How does a protein grip a surface that is greasy in the middle and charged at the edges? At this site, a helix and a neighboring stretch of loop offer hydrophobic side chains and exposed backbone, flanked by acids. A partner has to cover the grease without leaving polar groups stranded.

Our target is 2-amino-4-hydroxy-6-hydroxymethyldihydropteridine diphosphokinase, a folate-pathway enzyme from Gammaproteobacteria, and our binder is a nanobody. The structures and effects we discuss all come from a prediction model, and real binding may differ.

Target sequence: MSLIPVYLGLGSNVERERHLHAGLDALAAFLHDLRCSPVFESEPVGIKSGPFFNLVVSARTDLPLAELSLRLKHIEADNGRYAPERKGLPLDIDVLFYGDLVGDFDGLVLPRARGE

Starting nanobody: QVQLQESGGGLVQAGGSLRVSCAASGRTSSDYVMAWFRQAPGKEREFLAAMLRGGITMYGDSVRGRFTISRDYAKNSVDLQLDGLRPEDTAVYYCAATRSTILLTREEVYAYWGQGTQVTVSS

In silico complex, binder last:
């Protein structure tokens, strides 16, 4: 079983430390060799909320892209991203890079810029 | 309560390597982030690396690729391997601990600090 290098972008603009911490904990449960960047801020685009805390994660995975993407959506949901009462974006996790894949994979265009 | 004790400092020639270790006592869980900082004379403390819960690592930009943080479960320590040492790496190396924060490059978020271990790199 070979492990595939991945890069993920994590962002949050509400309860930012709590949600980024929870995201990292959830990723560590199934990703290998997980490393993260220091936190950096960015301005929100297209939403009326405060600035984002962001970080980039590098890791290795034994999951196919489709299964990885599903796991990431579950982590976002667990952090309230899709709750009707949410304020801002509690946790957003983007796949930035998956091995050497290039192109469109069921609407996911790879590689991609962080935060899109 | 956590008490931190650094060890492994010393004098080394440029290009050499050292391993510094941080032993934690009183710790009963992996909730704490353990980090390494250094402080050269006349400078502010500089973040080097952190070991987060679940084995997640974070590195400062100036030392990425040269220093490696790891956990030694047998010694209950968090170690920093210092490779390719230069005279500019001469500093007191400090271990620190905190919990429940992600803003880990900021020294003010760390609740617990060791006494430091001197690393001196001769040319």
């Amino acid at each position: 079983m070979s492990l595939i290098p991945v890069y993920l972008g994590l962002g949050s603009n509400v309860e930012r430390e709590r949600h980024l911490h929870a995201g990292l904990d959830a990723l560590a449960a199934f990703l290998h060799d997980l490393r993260c960047s220091p936190v950096f801020e960015s301005e929100p685009v297209g939403i009326k909320s405060g600035p984002f805390f962001n970080l980039v994660v590098s890791a290795r995975t034994d999951l196919p892209l489709a299964e990885l993407s599903l796991r990431l959506k579950h982590i976002e949901a667990d952090n309230g991203r899709y709750a009707p009462e949410r304020k801002g974006l509690p946790l957003d996790i983007d796949v930035l890079f998956y091995g050497d894949l290039v192109g469109d994979f069921d609407g996911l265009v790879l590689p991609r810029a962080r935060g899109e | 309560q956590v008490q931190l004790q650094e060890s492994g400092g010393g004098l080394v020639q440029a290009g050499g390597s050292l391993r510094v270790s941080c032993a934690a006592s009183g710790r009963t869980s992996s909730d704490y982030v353990m980090a390494w900082f250094r402080q050269a004379p006349g400078k502010e403390r500089e973040f080097l690396a952190a070991m987060l819960r679940g084995g997640i690592t974070m590195y400062g930009d100036s030392v990425r690729g040269r220093f490696t943080i790891s956990r030694d479960y047998a010694k209950n320590s968090v170690d920093l391997q210092l490779d390719g040492l230069r005279p500019e790496d001469t500093a007191v190396y400090y271990c620190a601990a905190t919990r429940s924060t992600i803003l880990l490059t900021r020294e003010e978020v760390y609740a617990y600090w060791g006494q430091g271990t001197q690393v001196t790199v001769s040319s």

We number each chain sequentially, without an antibody scheme. The nanobody's CDR2 lies across the target's helix, near Asp25, and its loop, where the backbone of the binder's Thr57 hydrogen-bonds to that of the target's Cys36. CDR3 sits beside the target's Glu17. Each step mutates the working design, meaning the best one so far, and is compared with it.

## Step 1: Thr101→Lys + Thr105→His

We begin in CDR3, where Thr101 hydrogen-bonds to the target's Glu17 and Thr105 rests on its Pro38. In the prediction, this variant looks like a far worse binder than the working design. The model cannot place it reliably. Lysine might seem a natural partner for glutamate, but it may be too long to replace threonine's close hydrogen bond, and histidine could also be responsible.

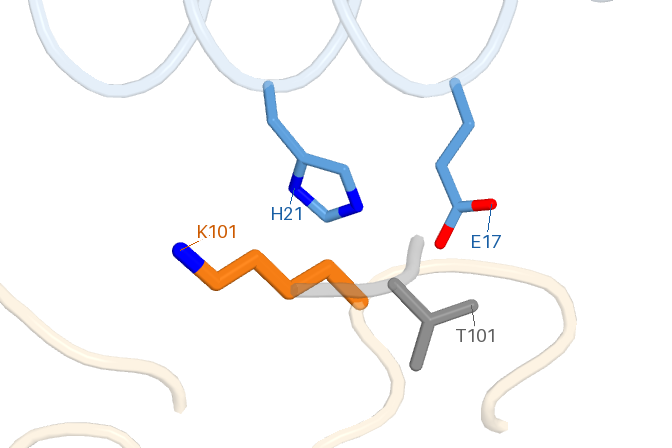
Thr101→Lys near Glu17 and His21, with the old side chain gray, the new one orange and the target's residues blue. These views use one predicted model apiece and draw its polar contacts as dashes; the discussion ignores those that don't recur across predictions.

## Step 2: Arg53→Tyr + Leu103→Thr

Arg53 lies against the target's His21 and forms a salt bridge with Asp25, while Leu103 contacts its Glu17, Val39 and Phe53. Provided both mutations are present, the binder's hold is expected to loosen greatly. No dependable complex emerges. We remove a charge and shrink a hydrophobic side chain, and either could be costly.

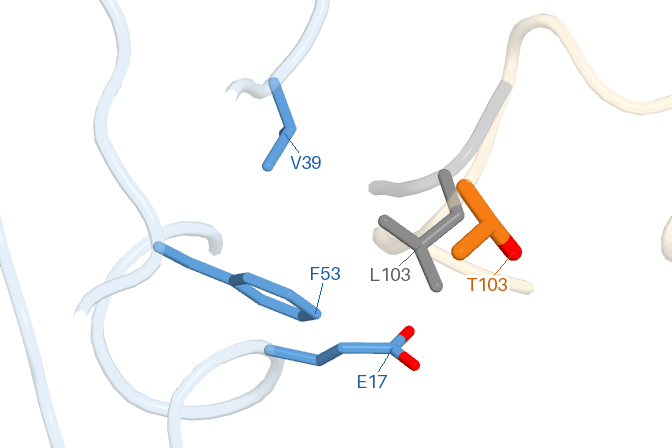
Leu103→Thr, overlaid on the earlier pose, beside Glu17, Val39 and Phe53.

## Step 3: Arg53→Lys + Ile56→Ser

This pair replaces the arginine that pairs with Asp25, and Ile56, which nestles among the target's Leu24, Ala28, Leu34 and Cys36. Once these are introduced, the binder becomes a much weaker one by prediction. Its position is uncertain. Lysine keeps the charge without arginine's flat, forked tip, and serine probably leaves a hydrophobic patch uncovered.

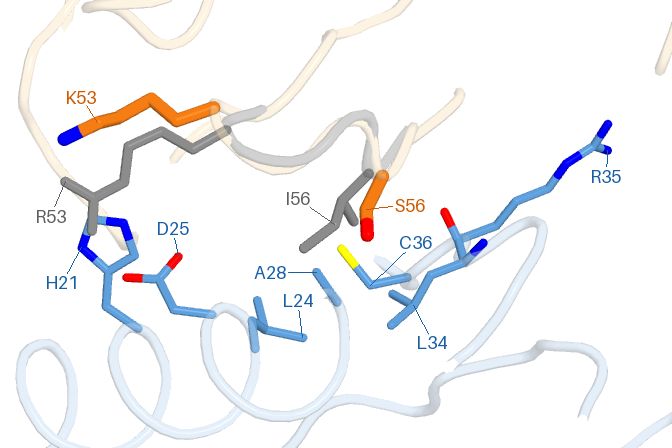
Arg53→Lys + Ile56→Ser, overlaid on the earlier pose, near His21, Leu24, Asp25, Ala28 and Leu34.

## Step 4: Gly54→His

Gly54, in CDR2, only grazes the target's Ala28. The variant looks like a better binder in the model, and it becomes the working design. His54 lies against both Asp25 and Ala28. The likely explanation is that a side chain now covers helix surface that glycine cannot reach.

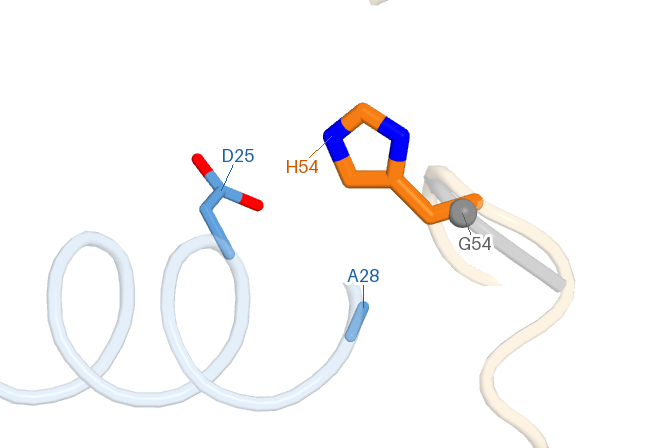
Gly54→His beside Asp25 and Ala28.

## Step 5: Ile56→Lys + Ile102→Met

Ile56 occupies the patch around the target's Leu24 and Leu34. Ile102 makes a backbone hydrogen bond to the target's Glu17 and also touches His21, Val39 and Leu55. With both mutations present, the predicted hold loosens sharply. We get no trustworthy structure. Putting a charge among leucines is a plausible cause, though methionine may contribute.

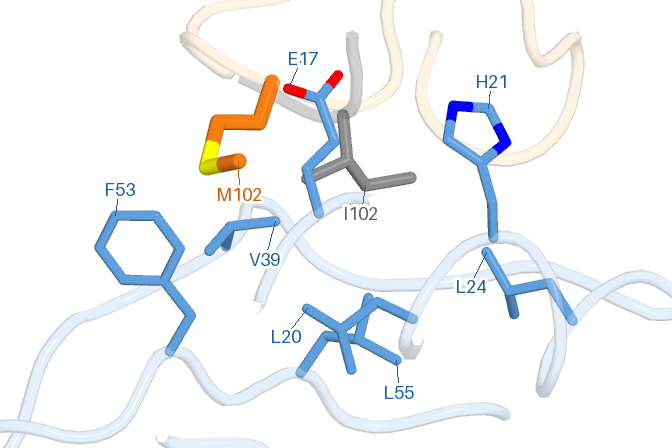
Ile102→Met among Glu17, Leu20, His21, Leu24, Val39 and Leu55.

## Step 6: Arg53→His + Ile102→Thr

In the working design, Arg53 hydrogen-bonds to the target's His21 as well as pairing with Asp25, and Ile102 reaches Val39 and Leu55. Once we introduce this pair, the modelled binder becomes far weaker. It finds no convincing placement. Histidine is short and mostly neutral, and threonine brings a hydroxyl to a greasy spot, so both are suspects.

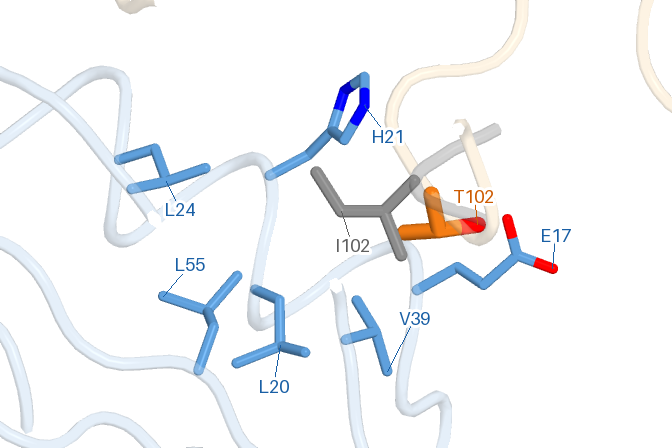
Ile102→Thr, overlaid on the earlier pose, near Glu17, His21, Val39 and Leu55.

## Step 7: Ile102→Pro + Thr105→Pro

Recall that Ile102 binds the target's Glu17 through its backbone, and Thr105 touches Pro38. This variant looks like a worse binder in the prediction. Pro105 keeps its contact, but Pro102 merely brushes His21, and the backbone bond is gone, as we might expect for a residue with no amide hydrogen.

The binder's Thr101 and Leu103 trade Glu17 for His21, Leu103 also meets Leu20, and Arg53 loses its hydrogen bond to His21. The new contacts apparently do not make up for letting go of Glu17.

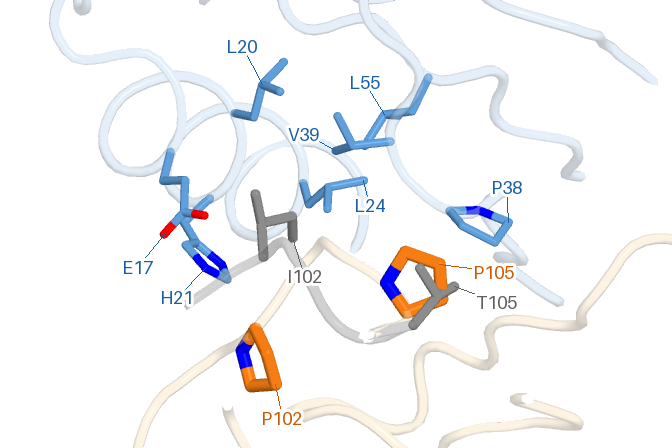
Ile102→Pro + Thr105→Pro near Glu17, His21 and Pro38.

## Step 8: Ile56→Ala + Leu103→Phe

Ile56 covers the target's Leu24 and Leu34, and Leu103 its Val39 and Phe53. Provided these mutations are present, the hold is computed to loosen greatly. The model settles on no clear arrangement. Both replacements are hydrophobic, which suggests that size matters too: alanine may leave a gap, or phenylalanine may crowd its neighbors.

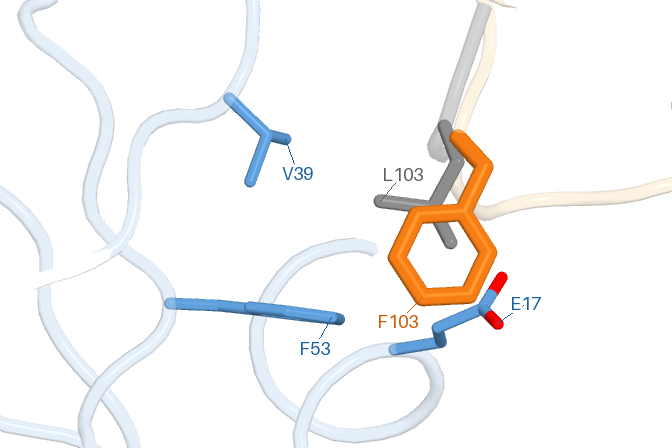
Leu103→Phe, overlaid on the earlier pose, beside Glu17, Val39 and Phe53.

## Step 9: Leu103→Gln

Here we change only Leu103, which sits against the target's Glu17, Val39 and Phe53. Once glutamine is introduced, the binder is predicted to become much weaker. No reliable complex forms, and this time we can attribute the loss to one mutation. Glutamine is roughly leucine's size, so its polar amide probably suits valine and phenylalanine poorly.

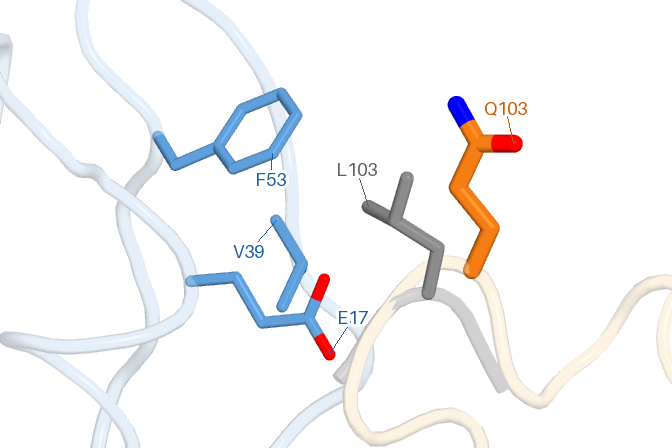
Leu103→Gln facing Glu17, Val39 and Phe53.

## Step 10: Val33→Ala + Ile102→Leu

Val33, in CDR1, has no consistent contact with the target, while Ile102 touches Glu17, His21, Val39 and Leu55. The variant looks like a better binder in the model, and we carry both mutations forward.

Leu102 keeps the backbone bond to Glu17 and now lies along the target's helix, on Leu20, His21 and Leu24. Ala33 stays out of contact, and Arg53 loses its hydrogen bond to His21. Leucine branches farther from the backbone and may fit this helix better, but we cannot exclude an indirect effect of alanine.

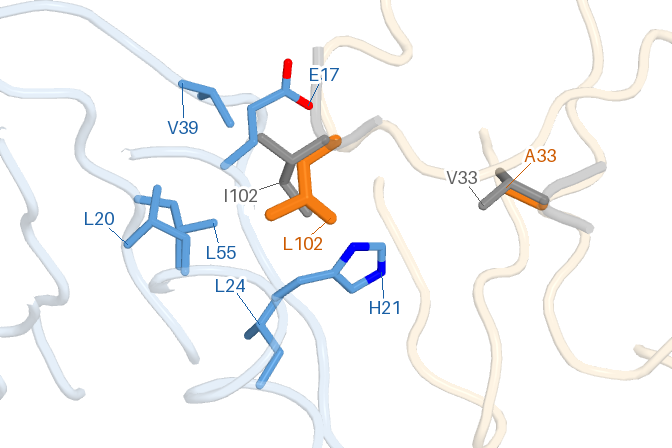
Val33→Ala + Ile102→Leu, with the target's Glu17, Leu20, His21 and Leu24.

## Step 11: His54→Leu + Ile56→Tyr

His54 covers the target's Asp25 and Ala28, and Ile56 sits between its helix and loop. With this pair present, the expected hold loosens drastically. The placement is unresolved. Tyrosine may be too bulky for that space, and leucine offers the aspartate no polar partner.

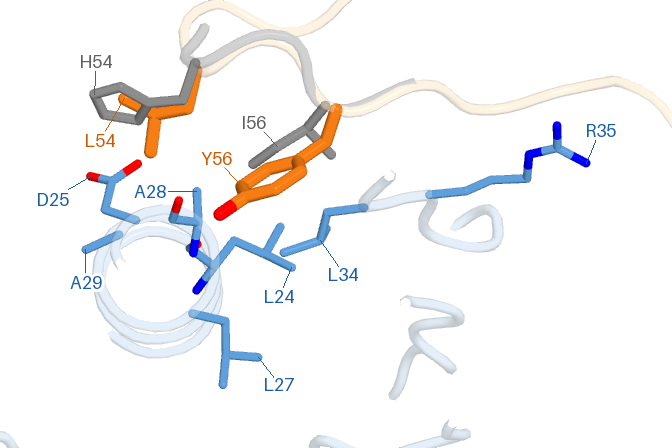
His54→Leu + Ile56→Tyr, overlaid on the earlier pose, near Leu24, Asp25, Ala28 and Leu34.

## Step 12: His54→Arg

Now only His54 changes, at its post beside the target's Asp25 and Ala28. Once arginine is introduced, the predicted binder becomes neither tighter nor weaker, so we keep histidine. Arg54 touches the same residues, with no new salt bridge evident. Covering this surface seems to matter more than adding charge.

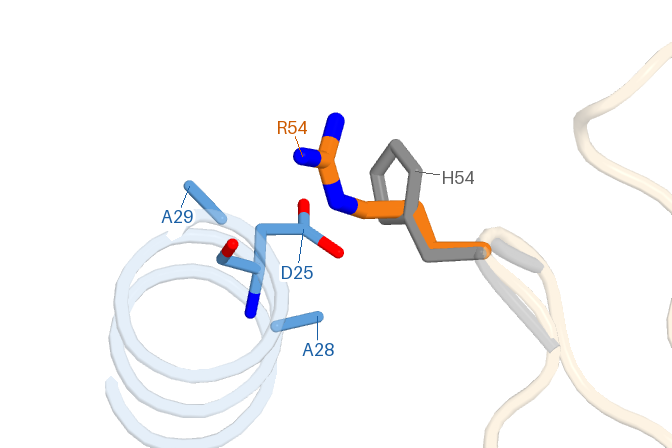
His54→Arg near Asp25, Ala28 and Ala29.

## Step 13: Arg53→Leu + Leu102→Met

Arg53 pairs with the target's Asp25, and Leu102 lines its Leu20, His21 and Leu24. By prediction, this variant looks like a far worse binder. We have no credible structure to inspect. Leucine cannot make the salt bridge, and flexible methionine may fit the helix less snugly, but their effects are not separable.

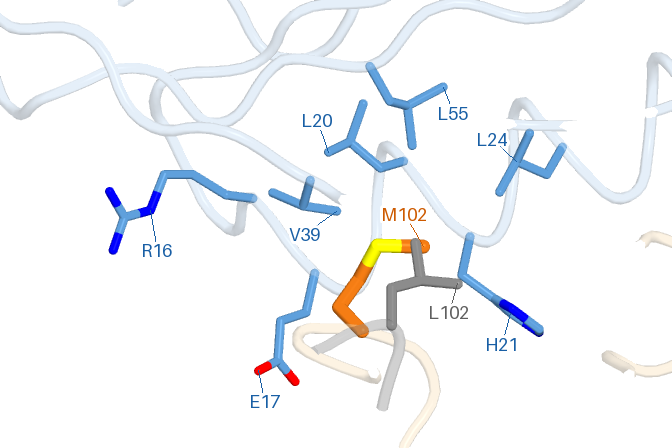
Leu102→Met near Glu17, Leu20, His21 and Leu24.

## Step 14: Gly55→Asn + Tyr59→Gln

In CDR2, Gly55 skims the target's Leu34, and Tyr59 leans on its Arg35. Provided both mutations are present, the hold is predicted to tighten, and this becomes the working design.

Asn55 still only skims Leu34. Gln59 makes a backbone-to-backbone hydrogen bond with the target's Cys36, while Ile56 loses its contact with that cysteine. Since the new bond does not use glutamine's side chain, CDR2 may have settled differently against the target's loop, and either mutation could be the cause.

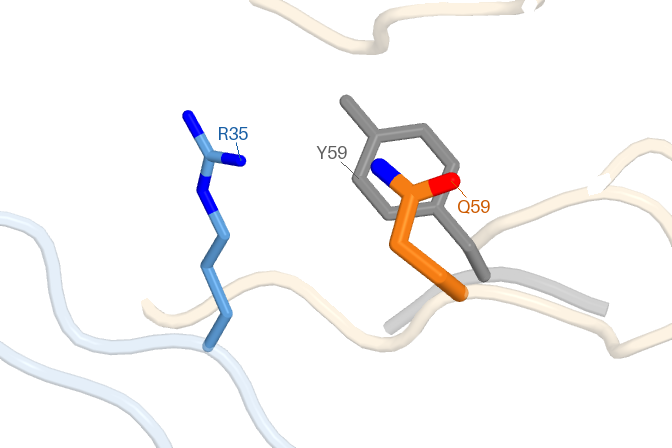
Tyr59→Gln beside Arg35.

## Step 15: Ile56→Val + Met58→Leu

Ile56 now touches the target's Leu24, Ala28 and Leu34, and Met58 stretches along Cys36, Ser37 and Pro38. Once these mutations are introduced, the computed binder becomes much weaker. The model cannot position it with confidence. Both changes are conservative, yet both shorten a side chain's reach, so the fit here may be exacting.

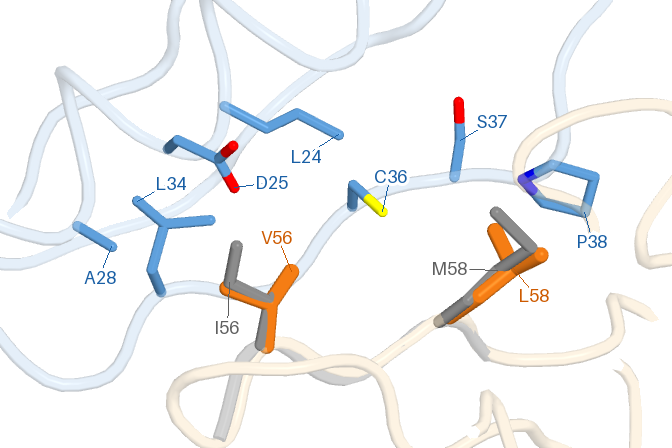
Ile56→Val + Met58→Leu, overlaid on the earlier pose, near Leu24, Ala28, Leu34, Cys36 and Pro38.

## Step 16: Thr28→Ile

The binder's Thr28, in CDR1, makes no persistent contact with the target. In the model, the variant looks like neither a better nor a worse binder, and we retain threonine. Ile28 also stays clear of the target, so its extra hydrophobic surface presumably has nothing to cover.

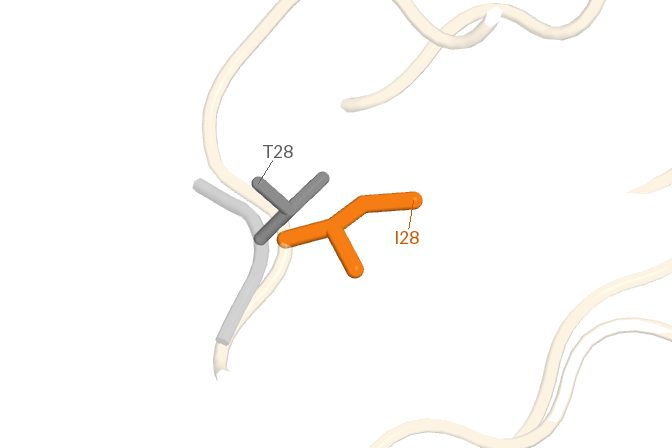
Thr28→Ile, with no target residue close enough to draw.

## Step 17: Thr105→Ser

Thr105 rests on the target's Pro38. Provided serine is present, the predicted hold stays about the same, and the working design is unchanged. Ser105 still touches Pro38, suggesting that threonine's methyl group adds little.

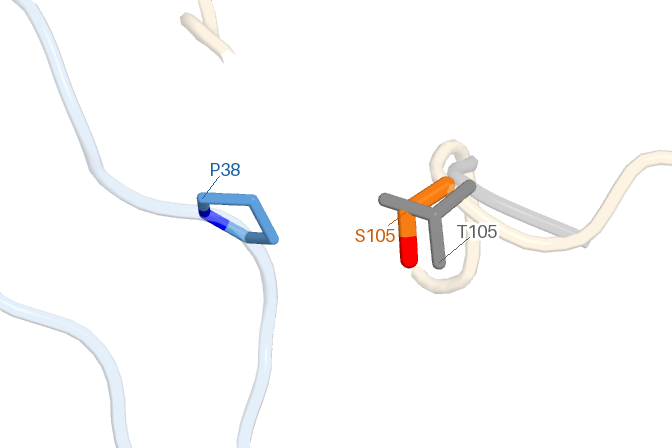
Thr105→Ser beside Pro38.

## What the target wants

Our best design is the one from step 14, carrying Val33→Ala + Gly54→His + Gly55→Asn + Tyr59→Gln + Ile102→Leu. It is predicted to bind far better than the starting nanobody, with a confidently modelled interface.

Final nanobody: QVQLQESGGGLVQAGGSLRVSCAASGRTSSDYAMAWFRQAPGKEREFLAAMLRHNITMQGDSVRGRFTISRDYAKNSVDLQLDGLRPEDTAVYYCAATRSTLLLTREEVYAYWGQGTQVTVSS

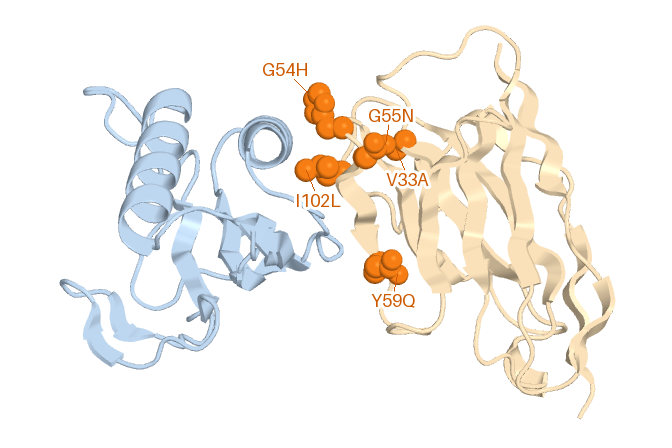
The final complex, with the target pale blue, the binder pale orange and the side chains that differ from the start as orange spheres.

The predictions favor closely fitted hydrophobic side chains at the center. On the binder, that means Ile56 against the target's Leu24, Ala28 and Leu34, Met58 along Cys36 to Pro38, Leu102 on the helix, and Leu103 against Val39 and Phe53.

Around them, the predictions favor specific polar partners. The binder's Arg53 pairs with the target's Asp25, and Thr101 and the backbone of residue 102 bond to Glu17. The backbones of Thr57 and Gln59 fasten onto the target's loop around Cys36. Binder position 54 benefits from histidine or arginine covering Asp25 and Ala28, while position 105 accepts either threonine or serine.

They argue against a polar side chain at binder position 103, proline at 102, and replacing Arg53 or Ile56. Only Leu103→Gln shows such a loss on its own, so the other warnings rest on paired mutations. Even so, every variant that alters Arg53 or Ile56 is predicted to bind far worse, including those with similar side chains.